# Designing a minibinder for phosphinothricin acetyltransferase

The target is a bacterial phosphinothricin acetyltransferase.

Target sequence: MPATLRPATQADLPAINAIYNHYVEHSTCTYQTVPSTAQERQDWFDAHGPEHPVIVAEEDGIVVGWGSLSRFHPRQAYCHSVEDSVYLHHEHQGRGVGSLILGELIALAKKIGHHTVLGGIDADQAGSIALHAKFGFVKVSHLKEVGHKHGRWLDVLWMQKML

Starting binder: EKISEKSEEEVKEAVEIAVKAVGGSEDDIEILAIILLADPEEELIAGYAENLAERYKMTEEKKELLEEFIRLVKEGKAEEAIKFAYENFR

A model of the two together, with the target as the first chain:
Amino acid sequence: MPATLRPATQADLPAINAIYNHYVEHSTCTYQTVPSTAQERQDWFDAHGPEHPVIVAEEDGIVVGWGSLSRFHPRQAYCHSVEDSVYLHHEHQGRGVGSLILGELIALAKKIGHHTVLGGIDADQAGSIALHAKFGFVKVSHLKEVGHKHGRWLDVLWMQKML
Amino acid sequence: EKISEKSEEEVKEAVEIAVKAVGGSEDDIEILAIILLADPEEELIAGYAENLAERYKMTEEKKELLEEFIRLVKEGKAEEAIKFAYENFR
């Protein structure tokens, strides 16, 4: 059965955390270097209100991906700008699930009334870059060597979509 | 991984020619080069090409030329893609 999207619930947090922590340990898809604890994931979820949804992609009763909209910056003038996150279970990539998630996050951002969506993407993550480019995000900055993980310096591309 | 450093430079050169010819920016050059060198799913590349066509209001002729250019690069025909770009995107 193809994947379907729904709002995340409390029960999804172990799956969300497991998916995310895989990339914390094995990639530069996230610049977090230490896996999140269950409590840290709970605190993260509690910080997401109605204007910053968390969604999951579910296939045959299994969470195969998730996405979120987060506040771009805590200062109030940024309140109409959000950052997207899209993560897929590492065994379920390349099946169009990322497109379903990002497409829904954009639709939700429009419905909520946000003005712009941004993605901060590791420059080596060409799949994520291509996904954002597909949805009309454009590169707005290239930050050189702002991250350090696994013994090397990392560049971030910021891509932006106006709604 | 399958593309040598020389082939990567040739692809980047060809991308620059093609993107500038359709009105794209330096940022579009960088993004398209990253995408083509990584060879992600065809759906993602096609979606990006559609977005470029809309953003820069490409004629149908230019859109078709861009699509053919992309196909040559994806098939590993970097020298042929460069020649195509020089001949068709002046």

All structures and binding outcomes here are computational estimates, and none has been measured.

## The contact face of helices 2 and 3

Binder Arg55, in helix 3, grazes target Gly136, Phe137 and Val138. Is p.Arg55Val likely to make the binder stickier toward the target?

Prediction: No, likely far less sticky. The candidate has no reliable docked arrangement. Such light contacts do not explain the loss, though valine's poor fit in helices may contribute. The parent sequence, meaning the best design so far, stays in place until a candidate beats it.

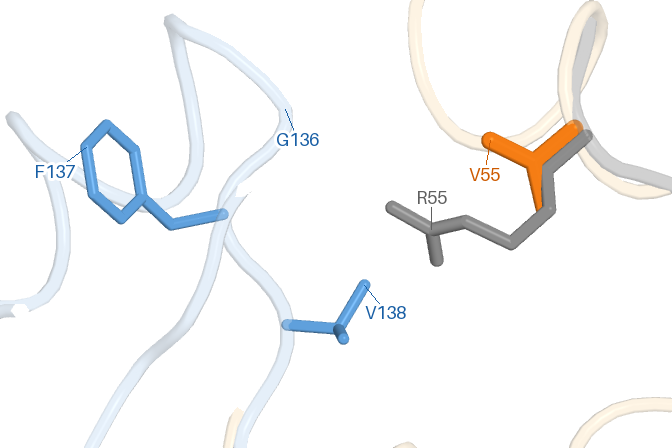
The p.Arg55Val candidate is overlaid on the parent's pose by target Gly136, Phe137 and Val138, with the old side chain gray, the new one orange and target residues blue. In every panel, a dashed line is a polar contact in that particular model; the discussion ignores those that don't recur across predictions.

Binder Ile31 in helix 2 rests against target Ile129 and Lys139. In helix 3, Leu44 meets target Ala130, Leu131 and Lys134, and Asn51 hydrogen-bonds to the Lys134 backbone. Is the p.Ile31Met + p.Leu44Lys + p.Asn51Ser candidate going to bind the target worse?

Prediction: Yes, far worse, with no dependable placement on the target. A lysine beside target Lys134 may be repelled, but any of the three substitutions could be responsible.

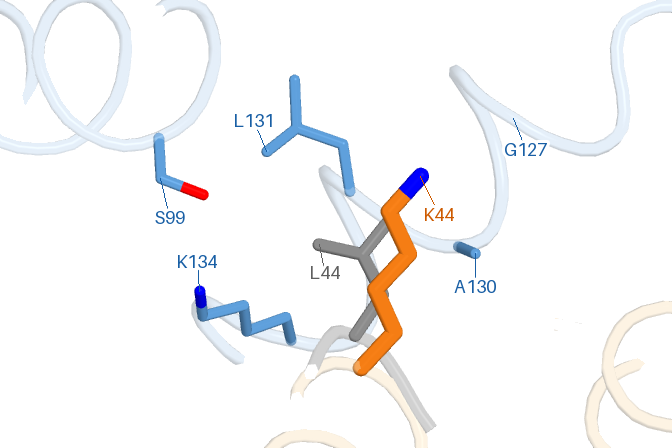
The p.Leu44Lys substitution is shown with target Ser99, Ala130, Leu131 and Lys134.

Binder Leu44 lies against target Ala130, Leu131 and Lys134. How would you characterise the binding outcome of p.Leu44Gln alone?

Prediction: Impaired binding, and the docking is uncertain. The neutral amide probably gives up leucine's nonpolar packing without offering enough in return.

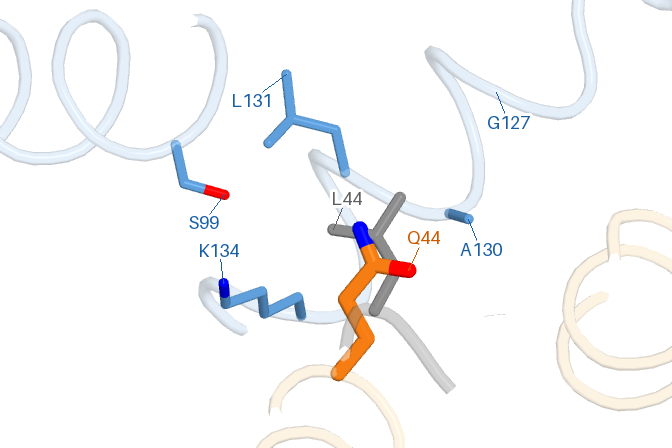
The p.Leu44Gln substitution appears beside target Ala130, Leu131 and Lys134.

Binder Glu30 forms a salt bridge with target Lys139 and a hydrogen bond with His142. Binder Ile34 covers target Ala126 and Ile129, and binder Glu43 pairs with target Lys134. Is p.Glu30Lys + p.Ile34Thr + p.Glu43Gln likely to make the binder stickier?

Prediction: No, likely far less sticky. No convincing complex emerges. Removing acidic partners for both target lysines while shrinking a nonpolar contact plausibly adds up, though the shares cannot be separated.

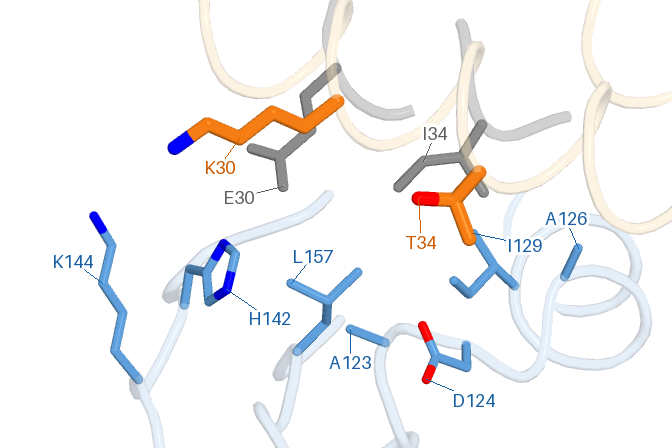
The p.Glu30Lys and p.Ile34Thr substitutions are shown with target Ala126, Ile129, His142 and Lys144.

## The connecting loop and its flanking helices

Binder Ala38, in the loop after helix 2, only brushes target Ala126. Is the p.Ala38Gly candidate going to bind worse?

Prediction: No, far better, and it becomes the parent sequence. Gly38 still only brushes Ala126, but binder Ile31 now reaches target Met159 and binder Ile35 reaches target Ile129. Binder Leu44 and Asn51 lose their contacts with target Lys134. Glycine permits backbone angles that other residues resist, which may let helix 2 settle more snugly.

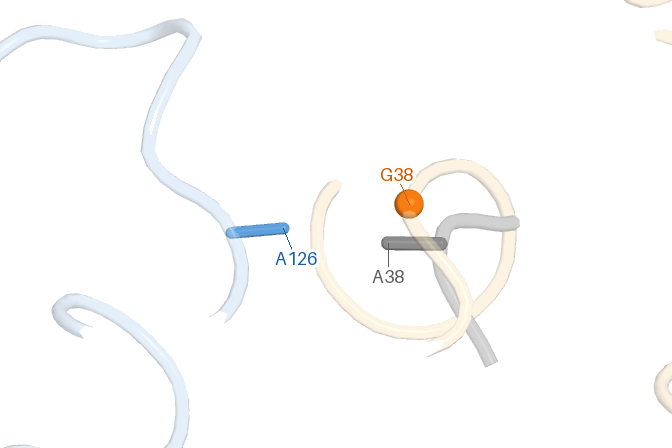
The p.Ala38Gly substitution is drawn next to target Ala126.

In helix 2, binder Asp27 makes a salt bridge with target Lys139, binder Ile29 has no lasting contact, and binder Ile34 sits on target Ala126 and Ile129. What is the binding outcome of p.Asp27Glu + p.Ile29Val + p.Ile34Ala?

Prediction: Impaired binding. Glu27 touches Lys139 without the salt bridge, Val29 stays clear of the target, and Ala34 merely skims Ala126. The lost charge pair and thinner nonpolar packing are both plausible causes.

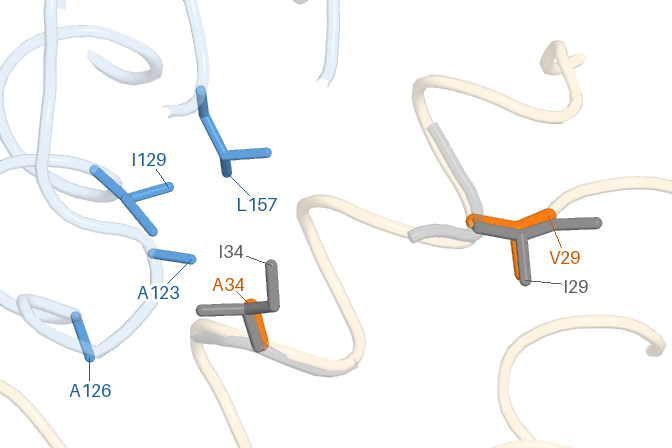
The p.Ile34Ala and p.Ile29Val substitutions are shown with target Ala123, Ala126, Ile129 and Leu157.

Binder Gly47, in helix 3, makes glancing contact with target Lys134. Is p.Gly47Ser likely to make the binder stickier?

Prediction: No, likely far less sticky. Ser47 presses against Lys134, and binder Asn51 gains hydrogen bonds to the backbone of target Ala133 and Lys134. However, the Ile31 contact with target Met159 and the Ile35 contact with target Ile129 disappear. A side chain here may tilt the binder at the expense of helix 2, so added contacts need not help.

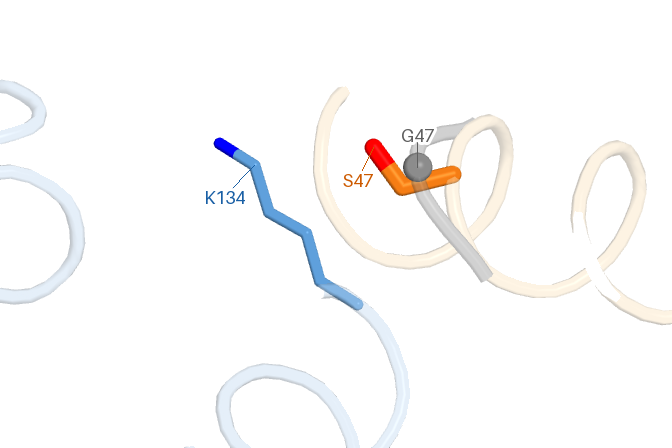
The p.Gly47Ser substitution is drawn beside target Lys134.

Binder Asp27 pairs with target Lys139, binder Ile31 nestles among target Ile129, Lys139 and Met159, and binder Gly38 skims target Ala126. Is the p.Asp27Lys + p.Ile31Leu + p.Gly38Gln candidate going to bind worse?

Prediction: Yes, far worse, and its position on the target is unresolved. Charge repulsion at Lys139, a reshaped nonpolar contact and the loss of the flexible glycine could each contribute.

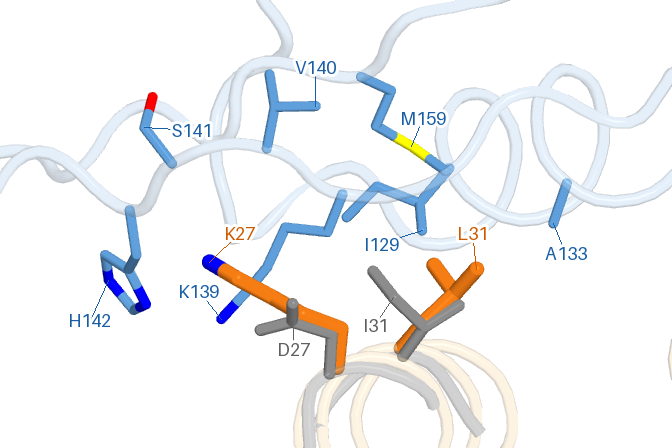
The p.Ile31Leu and p.Asp27Lys substitutions are overlaid on the parent's pose near target Ile129, Lys139 and Met159.

Binder Ile35 contacts target Ile129 and Ala130. Binder Glu41, in the loop, hydrogen-bonds to the backbone of target Gly94 and Arg95, and binder Gly47 grazes target Lys134. How would you characterise the outcome of p.Ile35Tyr + p.Glu41Met + p.Gly47Ala?

Prediction: Greatly impaired binding, without a trustworthy docked structure. Tyrosine may be too bulky, methionine cannot replace glutamate's hydrogen bonds, and alanine may crowd position 47 as serine seems to. None is tested alone.

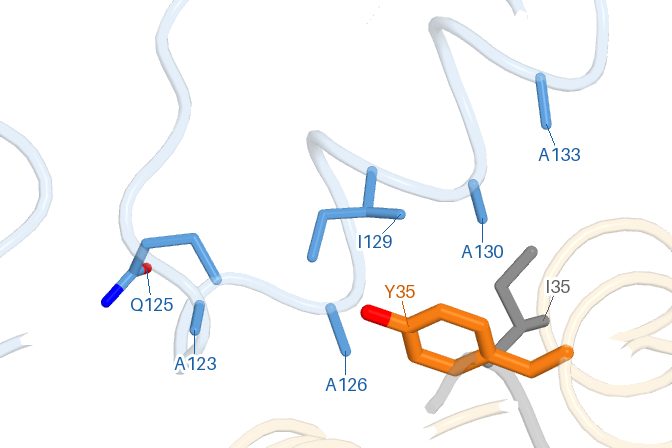
The p.Ile35Tyr substitution is shown with target Ala126, Ile129, Ala130 and Ala133.

Binder Pro40 rests on target Ala130, binder Glu41 bonds to the backbone of target Gly94 and Arg95, and binder Glu43 pairs with target Lys134. Is p.Pro40Ser + p.Glu41Pro + p.Glu43Arg likely to make the binder stickier?

Prediction: No, likely less sticky. Ser40 hydrogen-bonds to the backbone of target Ala126, and Pro41 loses touch with the target. Arg43 leaves Lys134 to lie against Gly94 and Arg95, bonding to the Gly94 backbone. The new bonds apparently fail to repay the lost salt bridge and loop contacts.

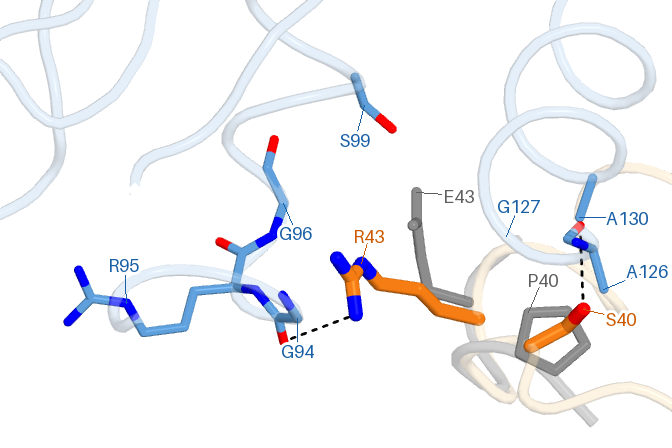
The p.Glu43Arg and p.Pro40Ser substitutions appear with target Gly94, Arg95, Ala126 and Ala130.

Binder Asp27 pairs with target Lys139, binder Ile35 meets target Ile129 and Ala130, and binder Leu44 now touches target Ala130 and Leu131. Is the p.Asp27Glu + p.Ile35Met + p.Leu44Tyr candidate going to bind worse?

Prediction: Yes, worse. Glu27 again lacks the salt bridge, and Met35 trades Ile129 for target Ala133. Tyr44 adds contact with target Lys134, while binder Glu43 hydrogen-bonds to target Ser99 and binder Asn51 to the backbone of Ala133 and Lys134. The losses along helix 2 may outweigh these gains along helix 3.

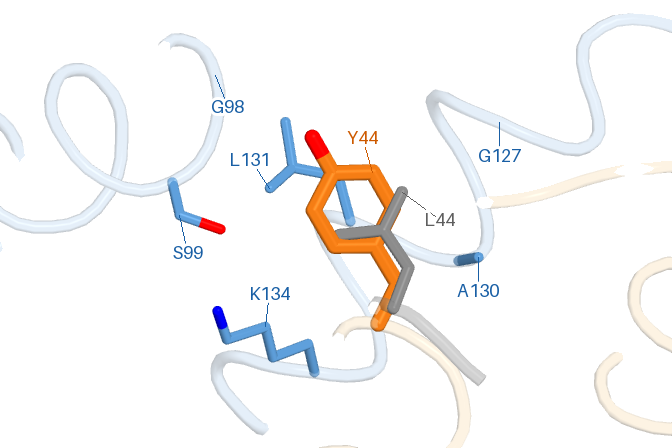
The p.Leu44Tyr substitution is shown with target Ser99, Ala130, Leu131 and Lys134.

Binder Pro40 sits on target Ala130, binder Leu44 on target Ala130 and Leu131, and binder Arg55 just reaches target Val138. What is the binding outcome of p.Pro40Leu + p.Leu44Val + p.Arg55Phe?

Prediction: Greatly impaired binding, with no well-defined complex. Losing proline may loosen the loop, and valine has less reach than leucine. Replacing Arg55 is also costly alone, at least with valine, so the cause remains ambiguous.

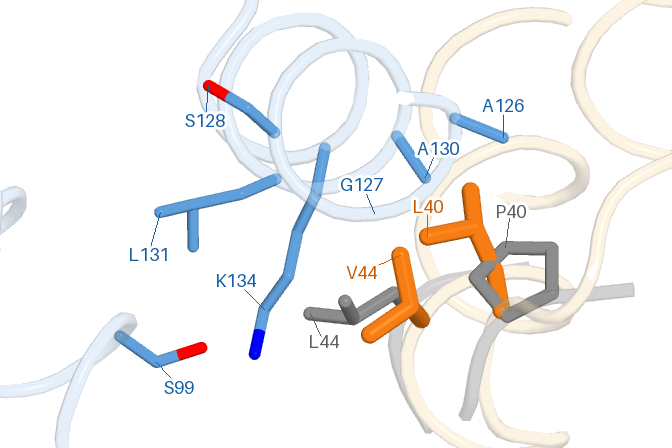
The p.Leu44Val and p.Pro40Leu substitutions are overlaid on the parent's pose near target Ala126, Ala130, Leu131 and Lys134.

## Around target Lys134 and away from the contact face

Binder Leu44 contacts target Ala130 and Leu131, while Glu67 and Val73 in binder helix 4 have no sustained contact. Is p.Leu44Asp + p.Glu67Asn + p.Val73Ala likely to make the binder stickier?

Prediction: Yes, likely stickier, and all three substitutions enter the parent sequence. Asp44 keeps both contacts and adds a salt bridge with target Lys134, while Asn67 and Ala73 stay off the target. Binder Ile35 no longer meets target Ile129, and binder Glu43 stops packing against Lys134. The new charge pair is a plausible explanation, but helix 4 may also contribute.

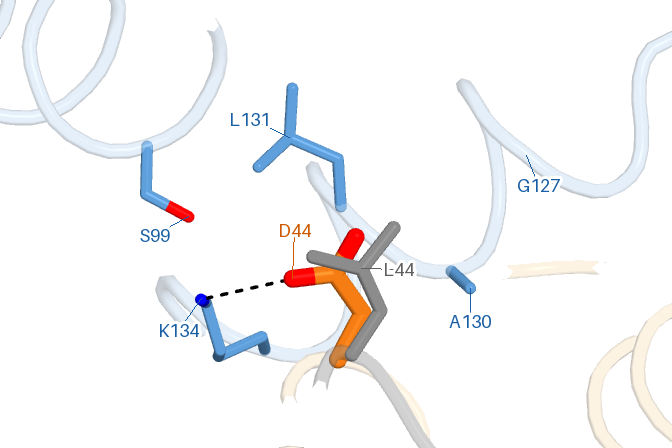
The p.Leu44Asp substitution is drawn with target Ala130, Leu131 and Lys134.

Binder Glu8 and Ala21 in helix 1, and Ile82 in helix 5, make no persistent contact with the target. Is the p.Glu8Lys + p.Ala21Gly + p.Ile82Leu candidate going to bind worse?

Prediction: No, better, and all three are carried forward. The new residues also stay clear of the target, so contacts do not explain the gain. An effect on the binder's own fold is possible.

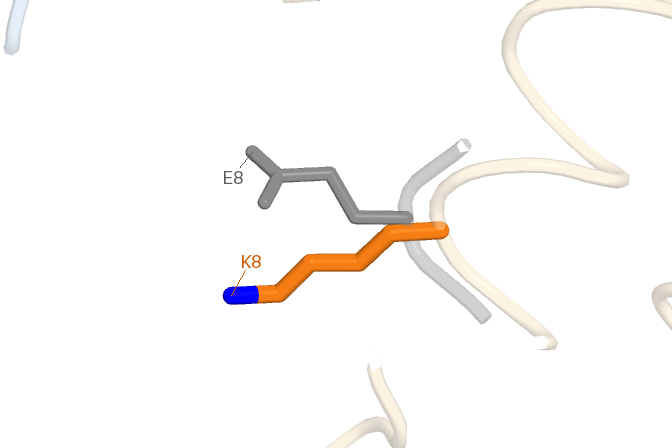
The p.Glu8Lys substitution is shown, with no target residue near enough to draw.

Binder Asp44 touches target Ala130 and Leu131 and forms a salt bridge with Lys134. How would you characterise the outcome of p.Asp44Gln?

Prediction: Impaired binding, so Asp44 stays. Gln44 touches the same residues but cannot form the salt bridge, and renewed packing of binder Glu43 against Lys134 does not compensate. This single substitution supports a role for aspartate's charge, although glutamine is also longer.

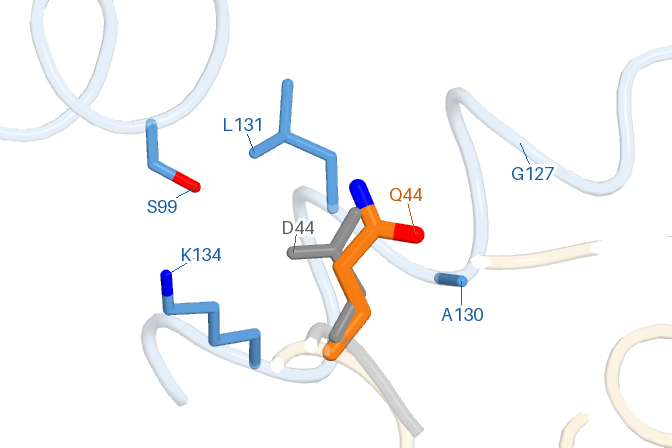
The p.Asp44Gln substitution appears beside target Ala130, Leu131 and Lys134.

Binder Glu41 now simply rests on target Gly94, and binder Asp44 pairs with target Lys134. Binder Asn51 hydrogen-bonds to the backbone of target Ala133 and Lys134 in this parent. Is p.Glu41Arg + p.Asp44Glu + p.Asn51Leu likely to make the binder stickier?

Prediction: No, likely far less sticky. Arg41 still meets Gly94. Glu44 keeps the packing but swaps the salt bridge for a hydrogen bond to target Ser99, and Leu51 only grazes target Ala133 through Gly136. The longer acid may overshoot Lys134, and leucine's side chain cannot hydrogen-bond, but neither effect is isolated.

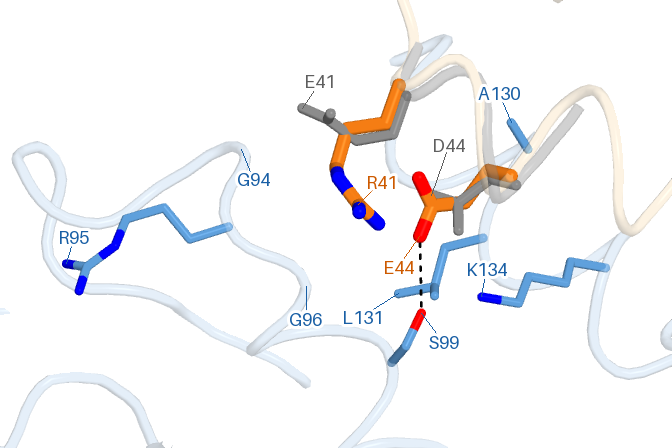
The p.Asp44Glu and p.Glu41Arg substitutions are shown with target Gly94, Arg95, Ser99 and Lys134.

Binder Glu5, in helix 1, has no regular contact with the target. Is the p.Glu5Lys candidate going to bind worse?

Prediction: No, about equally, and the parent sequence is kept. Lys5 also stays off the target, which probably explains why the charge reversal matters so little.

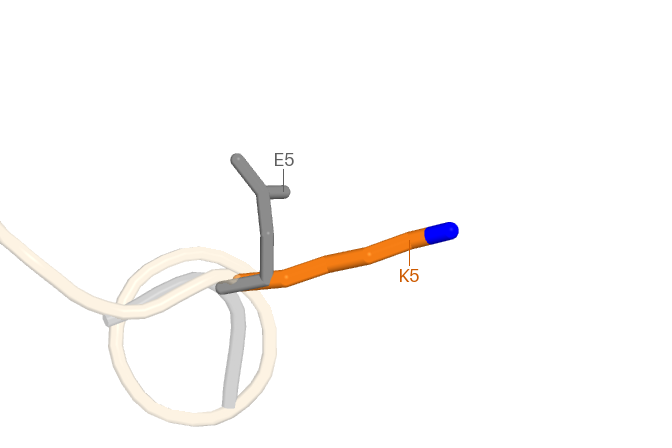
The p.Glu5Lys substitution is shown, with no target residue within drawing range.

## What this target wants from a binder

The best design carries p.Glu8Lys + p.Ala21Gly + p.Ala38Gly + p.Leu44Asp + p.Glu67Asn + p.Val73Ala + p.Ile82Leu. It has a well-defined modelled interface and is predicted to bind far better than the starting binder.

Final binder: EKISEKSKEEVKEAVEIAVKGVGGSEDDIEILAIILLGDPEEEDIAGYAENLAERYKMTEEKKELLNEFIRLAKEGKAEEALKFAYENFR

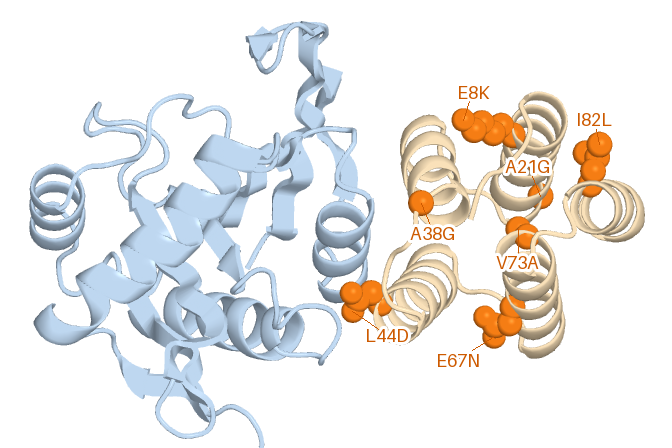
The whole final complex shows the target in pale blue and the binder in pale orange, with side chains that differ from the start as orange spheres.

The predictions favor a nonpolar center flanked by acids. Binder Ile31, Ile34, Ile35, Pro40 and Tyr48 cover target Ala126, Ile129, Ala130, Ala133 and Met159. On one side, binder Asp27 and Glu30 pair with target Lys139, and Glu30 also bonds to His142. On the other, binder Glu43 and Asp44 pair with target Lys134, while binder Asn51 bonds to the neighboring backbone. Length seems to matter as well as charge, since glutamate at binder position 27 or 44 misses the salt bridge that aspartate makes.

Single substitutions give the firmest guidance, favoring glycine at binder positions 38 and 47, aspartate or leucine over glutamine at 44, and arginine over valine at 55. More tentatively, the combined substitutions argue against positive charges facing the target lysines, shrinking Ile34, enlarging Ile35, and replacing Pro40, Glu41 or Asn51.